# Designing a minibinder against a CRP/FNR family regulator

The target was a CRP/FNR family transcriptional regulator from Sphingobacteriaceae, annotated as an anaerobic regulatory protein; the sequence may cover only one domain. The site was mostly helical and rich in methionine and other nonpolar side chains, with strands and loops along its edge. All structures and binding effects described here were computed, and none was measured.

Target sequence: MSLIHKTFAGLLEPALIEEIDQVATLKVFQEGDVIVDFGQYVKMMPLLLQGAIKIMRLDETEGELLLYYLEKGETCTMSIACCVGDKKSEIRALAETESTVAMVPNMYLNTWLSKYASWRNFIMNSYAERMNEMLQAVDSLAFSNMEERIESYLVEKAKLLDDRILTLTHQQIATELNTSRVVVSRLLKKLENEHKIVLLRNEIRVLV

Starting binder, 79 residues: MTFEEFMEYLKEKGFEEEFIELVREIYEIFEEYGYEEEGQEEILRKFNELLKMALNSDPDFLKDVLYAFSRLHFLMMEQ

In silico complex, binder last:
């Protein structure tokens, strides 16, 4: 039984699984590899079979913003929209870990929307999951904890250096706290809105 | 694309008024509550209504629906 069959058995109609197995190209991506990049026309839709994929969009101030992660048996809803709409990608998909992905030519995706109820349900459930993940912030408690961790890190650093004005990049903070630059950037803005810091050009002033 | 431009896009593409109103309601609730738990249940309930409308629509129109969902998600993430 192929990895595609193992992944989608019980989710998709058997006839659809066979079509995916016939037309998809399996690719293995290493951590950090780009699967879909900003501004590209999306010719292939990724179906994640193993690993994890990070979906990013452009942000006006920080360059990139994390939208969500994909897990086994999922696809990127933004990539689907680009595939069916012949539009350039507004997102970047990166392998968060070593990932095995079924790359499906976009010509099949429109046909399957017409032909397979299981495909329509699969796509709609993907959108439902993405909305739920965004709103409920499955990591809501972890997100709150990360805000506290960033605040504590900045306070401790300011004490260590005996200077409330810190020359730190968002990436440096992200690396030290084992998180993404986008998460740090967003939480620093939240801390500034809470009047706990002031964000300066290439500097962070600690107020607490 | 601004939210107002998105609403015009939906009208020009021929989306039903009920669909358009649900999209507006979701966005307005999100603008008020953001990532706060308050409002989440209502947004999810309304989005599930949109998903049901999509499943009952002409399959040939589904691609426009999927684009609309992605655009809504993208706009909500902008603030």
């Amino acid at each position: 039984m192929s990895l595609i069959h193992k992944t989608f058995a019980g989710l998709l109609e058997p006839a659809l699984i066979e079509e995916i197995d016939q037309v998809a190209t399996l690719k293995v991506f290493q951590e950090g590899d780009v699967i879909v990049d900003f501004g590209q026309y999306v010719k292939m839709m990724p179906l994640l079979l193993q690993g994890a994929i990070k979906i990013m969009r452009l942000d006006e101030t920080e360059g990139e913003l994390l939208l969500y992660y994909l897990e086994k048996g999922e696809t990127c809803t933004m990539s689907i929209a680009c595939c069916v709409g012949d539009k350039k990608s507004e997102i970047r998909a990166l392998a968060e870990t070593e990932s095995t992905v079924a790359m499906v030519p976009n010509m099949y995706l429109n046909t399957w929307l017409s032909k397979y109820a299981s495909w329509r349900n699969f796509i709609m459930n993907s959108y439902a999951e993405r909305m739920n993940e965004m709103l409920q912030a499955v990591d809501s408690l972890a997100f709150s904890n990360m805000e506290e961790r960033i605040e504590s890190y900045l306070v401790e650093k300011a004490k260590l250096l005996d200077d409330r004005i810190l020359t730190l990049t968002h990436q440096q903070i992200a690396t030290e706290l084992n998180t993404s630059r986008v998460v740090v950037s967003r939480l620093l803005k939240k801390l500034e809105n809470e009047h706990k810091i002031v964000l300066l050009r290439n500097e962070i002033r600690v107020l607490v | 694309m601004t939210f107002e431009e998105f609403m015009e896009y939906l009208k020009e593409k021929g989306f039903e008024e009920e669909f358009i109103e649900l999209v507006r309601e979701i966005y307005e609730i999100f603008e008020e509550y953001g990532y706060e738990e308050e409002g989440q249940e209502e947004i999810l309930r309304k989005f599930n209504e949109l998903l049901k409308m999509a499943l009952n629509s002409d399959p040939d129109f589904l691609k426009d629906v999927l684009y609309a969902f992605s655009r809504l998600h993208f706009l909500m993430m902008e603030q």

The binder met the target mainly through its helices 3 and 4. A script chose the substitutions, and each candidate was built on and compared with the working design, meaning the best one so far.

## Helix 3 and its neighbours

I43L/R71L was predicted to bind far worse than the starting design. Binder I43 had rested on target L135, and binder R71 had formed a salt bridge with target E90. Leucine cannot make that charge pair, but with no reliable pose for the candidate, neither substitution could be singled out.

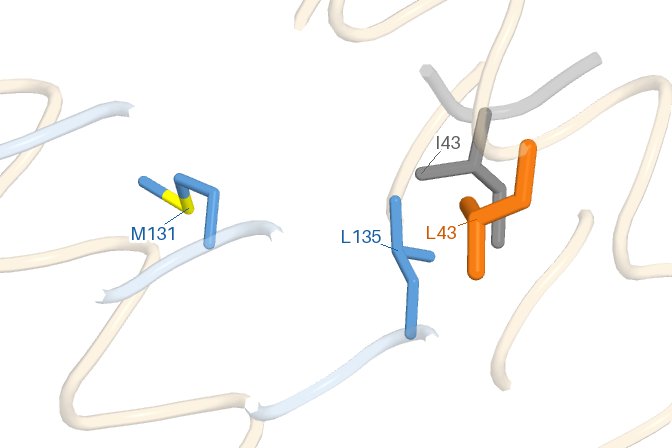
I43L beside target M131 and L135, with the old side chain gray, the new one orange and target residues blue. In every panel, a dashed line is a polar contact in that particular model; some don't hold up in repeat predictions, and the text doesn't count them.

L55I/F69H also fell far behind in predicted binding. Binder L55 had covered target R120 and M124, while F69 lay against target M124 and Y127. No dependable pose emerged. Isoleucine's branching or histidine's polarity may have disturbed this largely nonpolar patch.

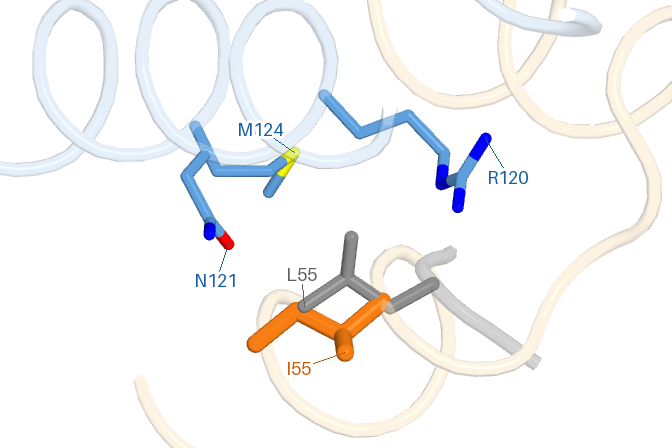
L55I near target R120, N121 and M124.

With L44R installed, the binder was expected to be far superior, and this became the working design. The leucine had touched target M131, N132 and L135. Arginine kept the L135 contact and hydrogen-bonded to N132, while binder F30 picked up target M134 and V138, and binder H73 reached target M78. A long side chain with a polar tip probably suited this mixed surface.

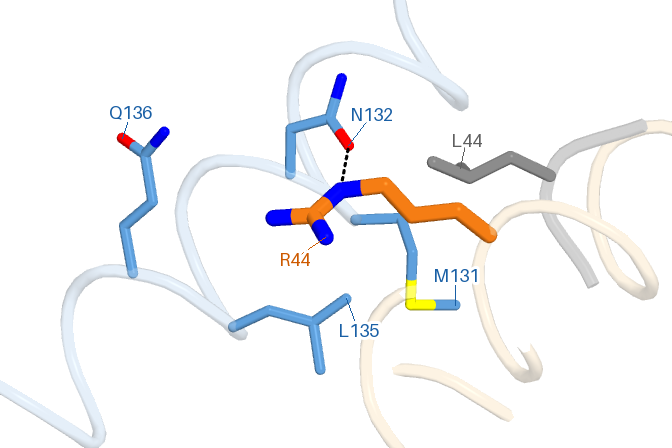
L44R with target M131, N132, L135 and Q136.

## The loop before helix 3 and the helical core

I read Y35F/Y67E as a large predicted loss. Binder Y35 had only grazed target V138 and D139, whereas phenylalanine settled against both, plus A142 and F143. E67 formed a salt bridge with target K87 but gave up the tyrosine's contact with A81, and binder F30 lost target M134. The new contacts evidently did not compensate, perhaps because aromatic coverage at 67 mattered more.

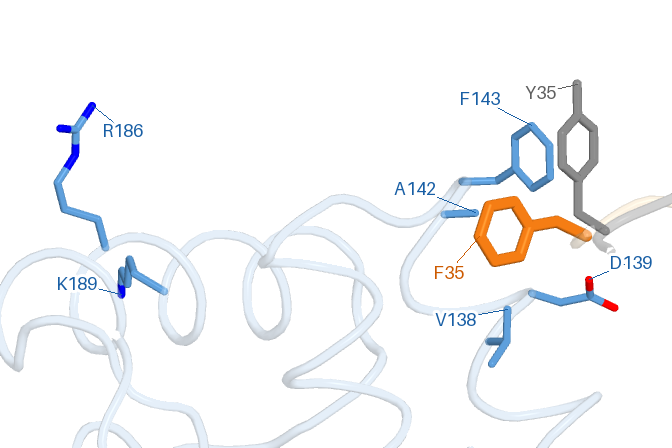
Y35F near target V138, D139, A142 and F143.

Predicted binding for E31L/L66K was far below the working design's, and the pose was too uncertain to interpret. Binder E31 had no stable contact, but L66 had nestled among target L113, I123 and Y127. Burying a lysine's charge there is the likelier cause, though it was not tested alone.

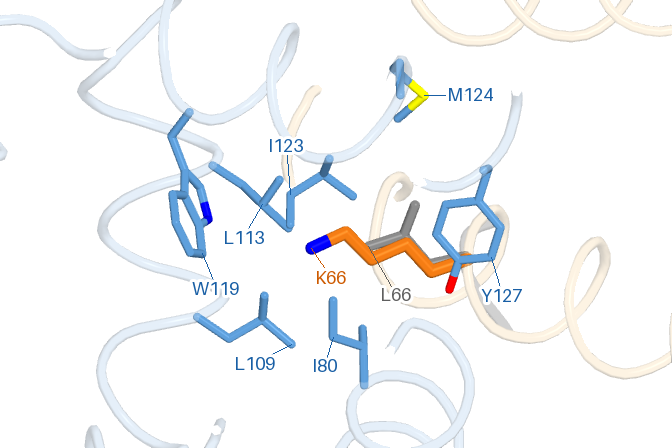
L66K, with the variant laid onto the earlier pose, among target L113, I123 and Y127.

E36F/F69Y/Q79V underperformed the working design by a wide computed margin. Binder positions 36 and 79 had made no lasting contacts. F36 now reached target F143, R186 and L187, V79 brushed target V182, and Y69 retained the contact with target Y127. These contacts do not explain the drop.

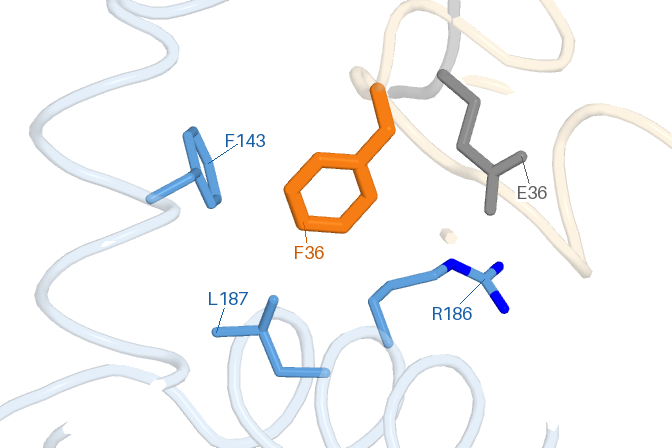
E36F, with the old binder laid onto the new pose, beside target F143, R186 and L187.

I43N/F47Y was expected to make a much inferior binder. N43 still met target L135, and Y47 kept target Y127 and M131 but lost A128. Other contacts shifted too, with binder P59 leaving target S114. Both substitutions brought polar groups onto a greasy surface, where shedding their water was probably costly.

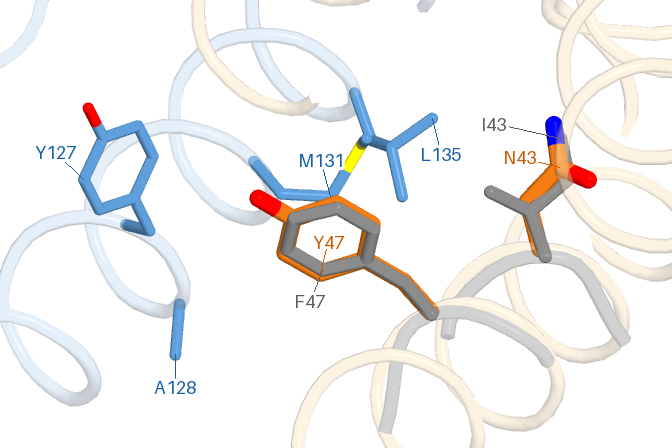
F47Y and I43N against target Y127, A128, M131 and L135.

G34V/Y35H was a non-event for predicted binding, so the working design stayed. Valine gave binder position 34 a contact with target V138, while H35, like the tyrosine before it, only skimmed the target. This loop seemed to tolerate some variation.

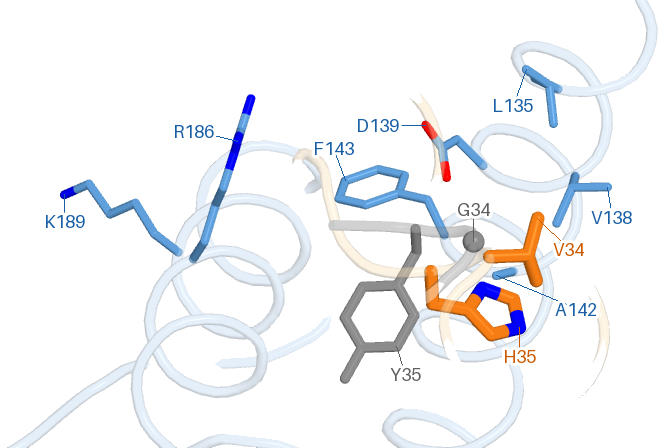
Y35H and G34V near target V138, D139 and A142.

P59I was predicted to bind worse than the working design. Both side chains touched target S114, but binder L62 lost target R120, even as binder Y35 gained target F143. Proline often fits well at the start of a helix, so replacing it may have altered how helix 4 sat.

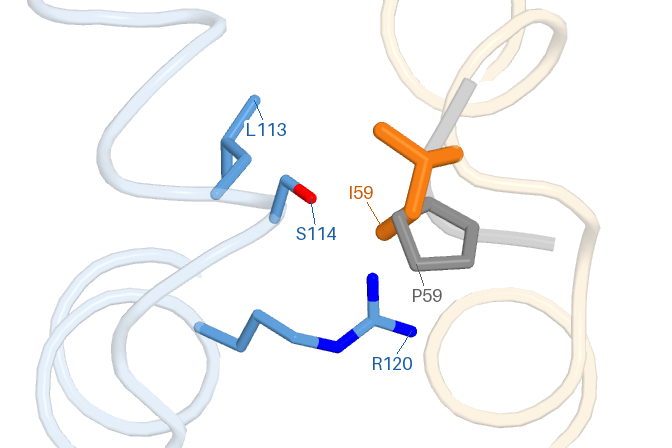
P59I with target L113, S114 and R120.

E31H/L62M/Y67R trailed the working design badly in the prediction. Binder position 31 remained out of contact, and M62 kept target L113 but lost R120. R67 replaced tyrosine's packing on target A81 and K87 with a positive charge close to that lysine. Repulsion may have contributed, although the earlier candidate with a negative charge at 67 had also fared poorly.

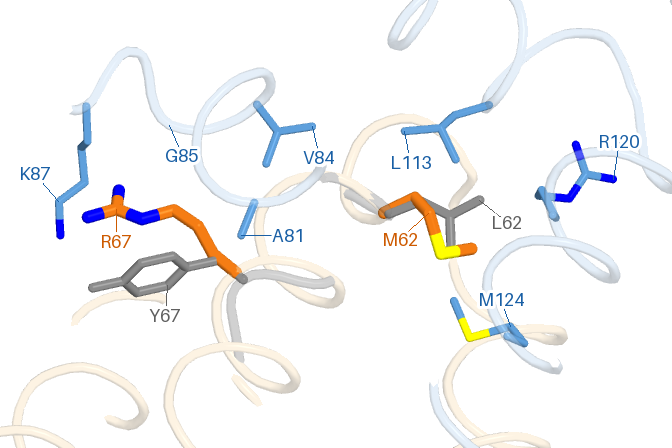
Y67R and L62M near target A81, K87, L113 and R120.

With F30I/E36F, the model gave an inferior binder. Binder F30 had spanned target M134, L135 and V138, and the smaller isoleucine held none of them. The previously free position 36 gained target F143, which apparently did not make up for the missing ring at 30.

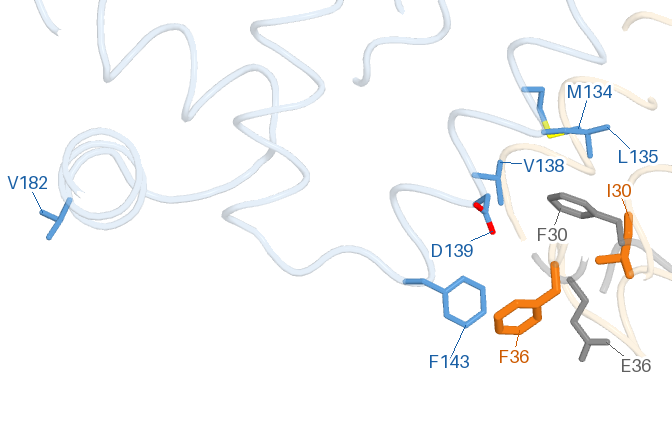
F30I and E36F near target M134, L135, V138 and F143.

## Helix 4 and the rim of the site

E78S made no real difference to predicted binding and was not kept. Glutamate and serine alike made only marginal contact with target R57, and small gains and losses elsewhere seemed to cancel.

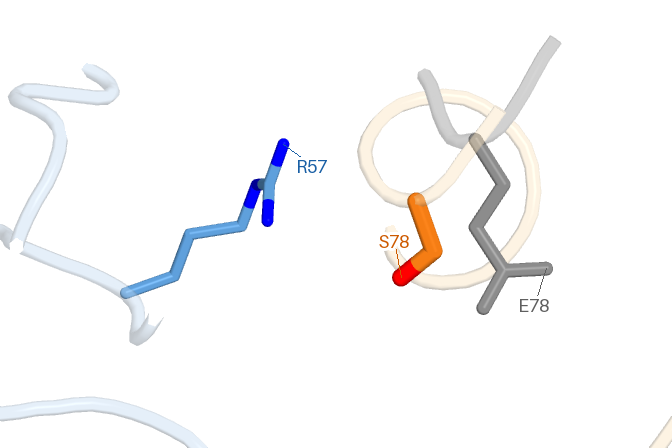
E78S beside target R57.

Predicted binding for E31D was likewise about equal to the working design's. Neither acidic side chain engaged the target steadily, so shortening it had little to disturb. The binder kept E31.

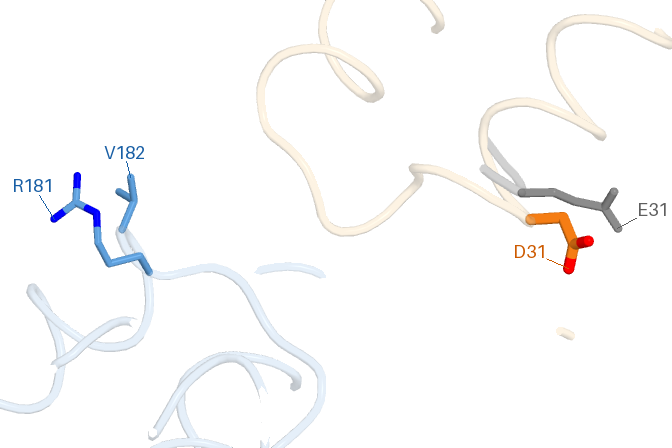
E31D with target R181 and V182.

E36D/S70R fell far short of the working design in the prediction and gave no trustworthy pose. Binder E36 had been free of stable contacts, whereas S70 hydrogen-bonded to target Y127 and the backbone of T77. I suspect arginine was too large for that snug position, though the pair was never separated.

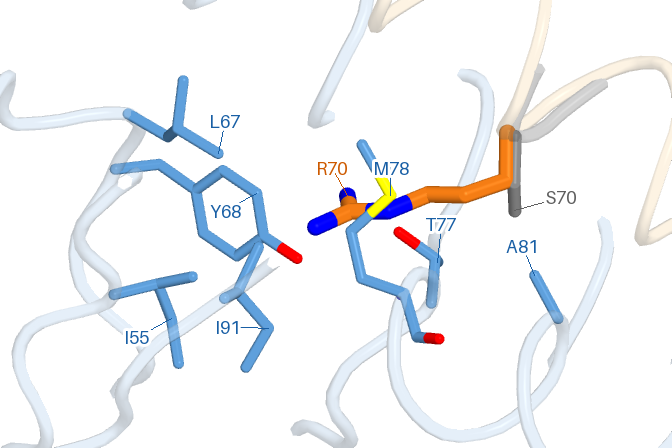
S70R, with the variant laid onto the earlier pose, near target T77, M78 and A81.

Y67H/M77E/Q79M was expected to be a far inferior binder. H67 kept target K87 but lost A81, and binder H73 lost target Y68. E77 put a charge where methionine had lain against target L67 and M134. Any of these could have outweighed the new backbone hydrogen bond between binder M79 and target R186.

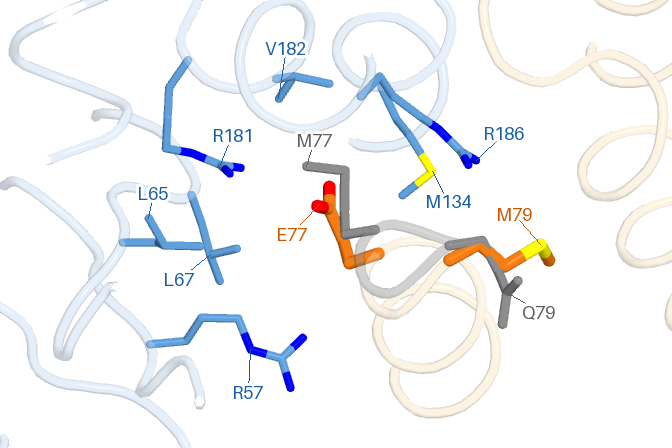
M77E and Q79M near target L67, M134 and R186.

L66M/H73Y came out as a predicted gain and became the working design. M66 gave up target L113 but reached I80 and L109, keeping I123 and Y127. Y73 added target L67 and R130 to the histidine's contacts with Y68, M78 and M134. Binder D60 and F74 also gained hydrogen bonds to target S114 and R57, respectively. A flexible methionine and a larger ring plausibly filled the site better, but the credit belongs to the pair.

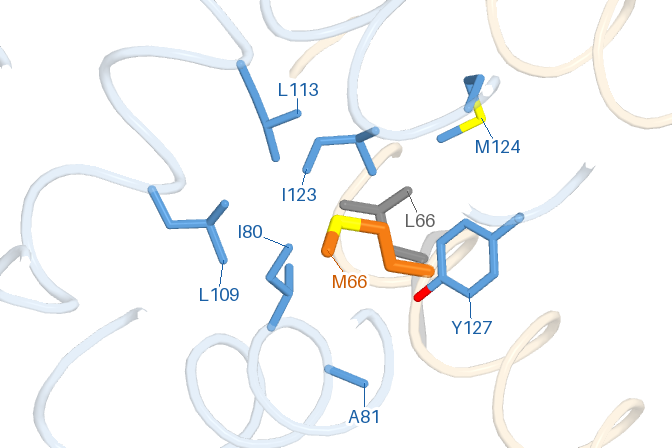
L66M among target I80, L109, L113, I123 and Y127.

G34A/S70T/M77A was predicted to bind better than that working design and replaced it. T70 preserved serine's hydrogen bond to target Y127 and its contact with M78, and added A81, presumably through its extra methyl group. A34, like glycine, hardly reached target V138, while A77 kept only a faint touch on target L67 and M134. The threonine is an appealing explanation, but it was not isolated.

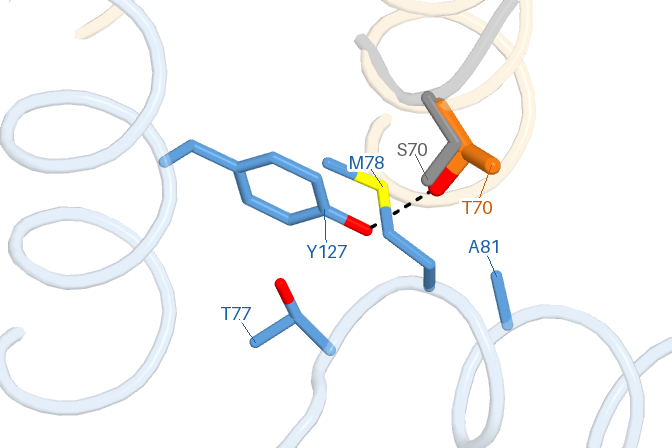
S70T with target T77, M78, A81 and Y127.

E78R roughly matched the working design in predicted binding and was not adopted. Binder E78 had by then formed a salt bridge with target R57, and arginine turned this into a pairing of like charges. Binder R71's own like-charge approach to R57 disappeared, which may have offset the cost, or the salt bridge may simply have contributed little.

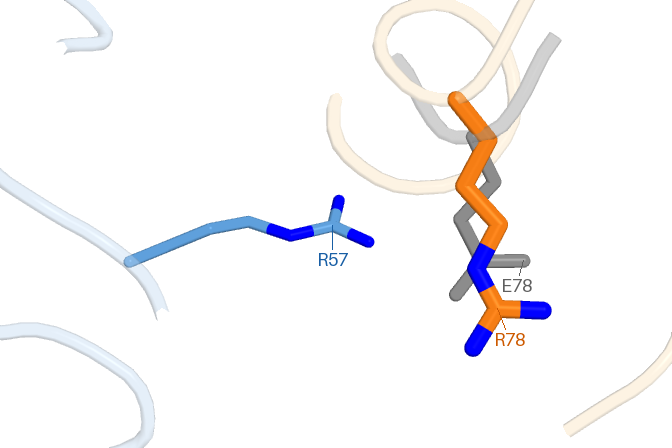
E78R next to target R57.

## The interface as a whole

The best design carried G34A/L44R/L66M/S70T/H73Y/M77A. It had a confidently modelled interface and was predicted to bind far better than the start.

Final sequence: MTFEEFMEYLKEKGFEEEFIELVREIYEIFEEYAYEEEGQEEIRRKFNELLKMALNSDPDFLKDVMYAFTRLYFLMAEQ

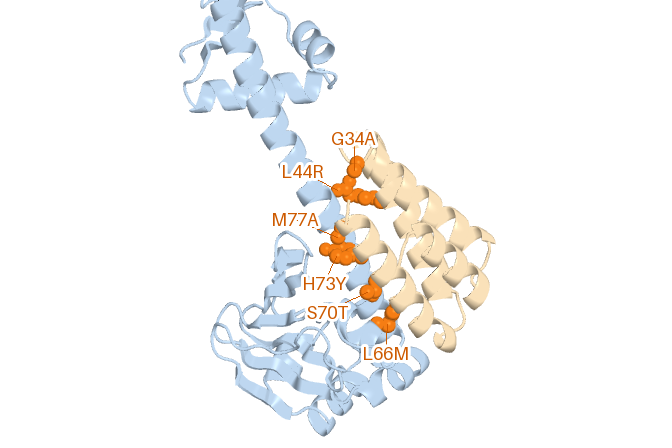
The final complex, with the target pale blue, the binder pale orange and side chains that differ from the start as orange spheres.

The predictions favored a broad nonpolar face along the target helix running through M124, Y127, M131, M134 and L135. Binder F30, I43, F47, L51, L55, F69 and M76 supplied it. They also favored a flexible hydrophobic side chain at binder 66, reaching target I80 and L109, together with a large aromatic at 73. Polar groups did best with a defined partner: binder R44 with target N132, the clearest single gain, and a small hydroxyl side chain at binder 70 with target Y127.

The predictions argued against charge or polarity at binder 43, 47 and 66, bulk at 70, a smaller side chain at 30, and replacing Y67 or P59. Except for P59, those cautions rest on combined substitutions. Binder positions 31 and 78 tolerated the single substitutions tried, and extra contacts from the loop at 34 to 36 never came with a predicted gain.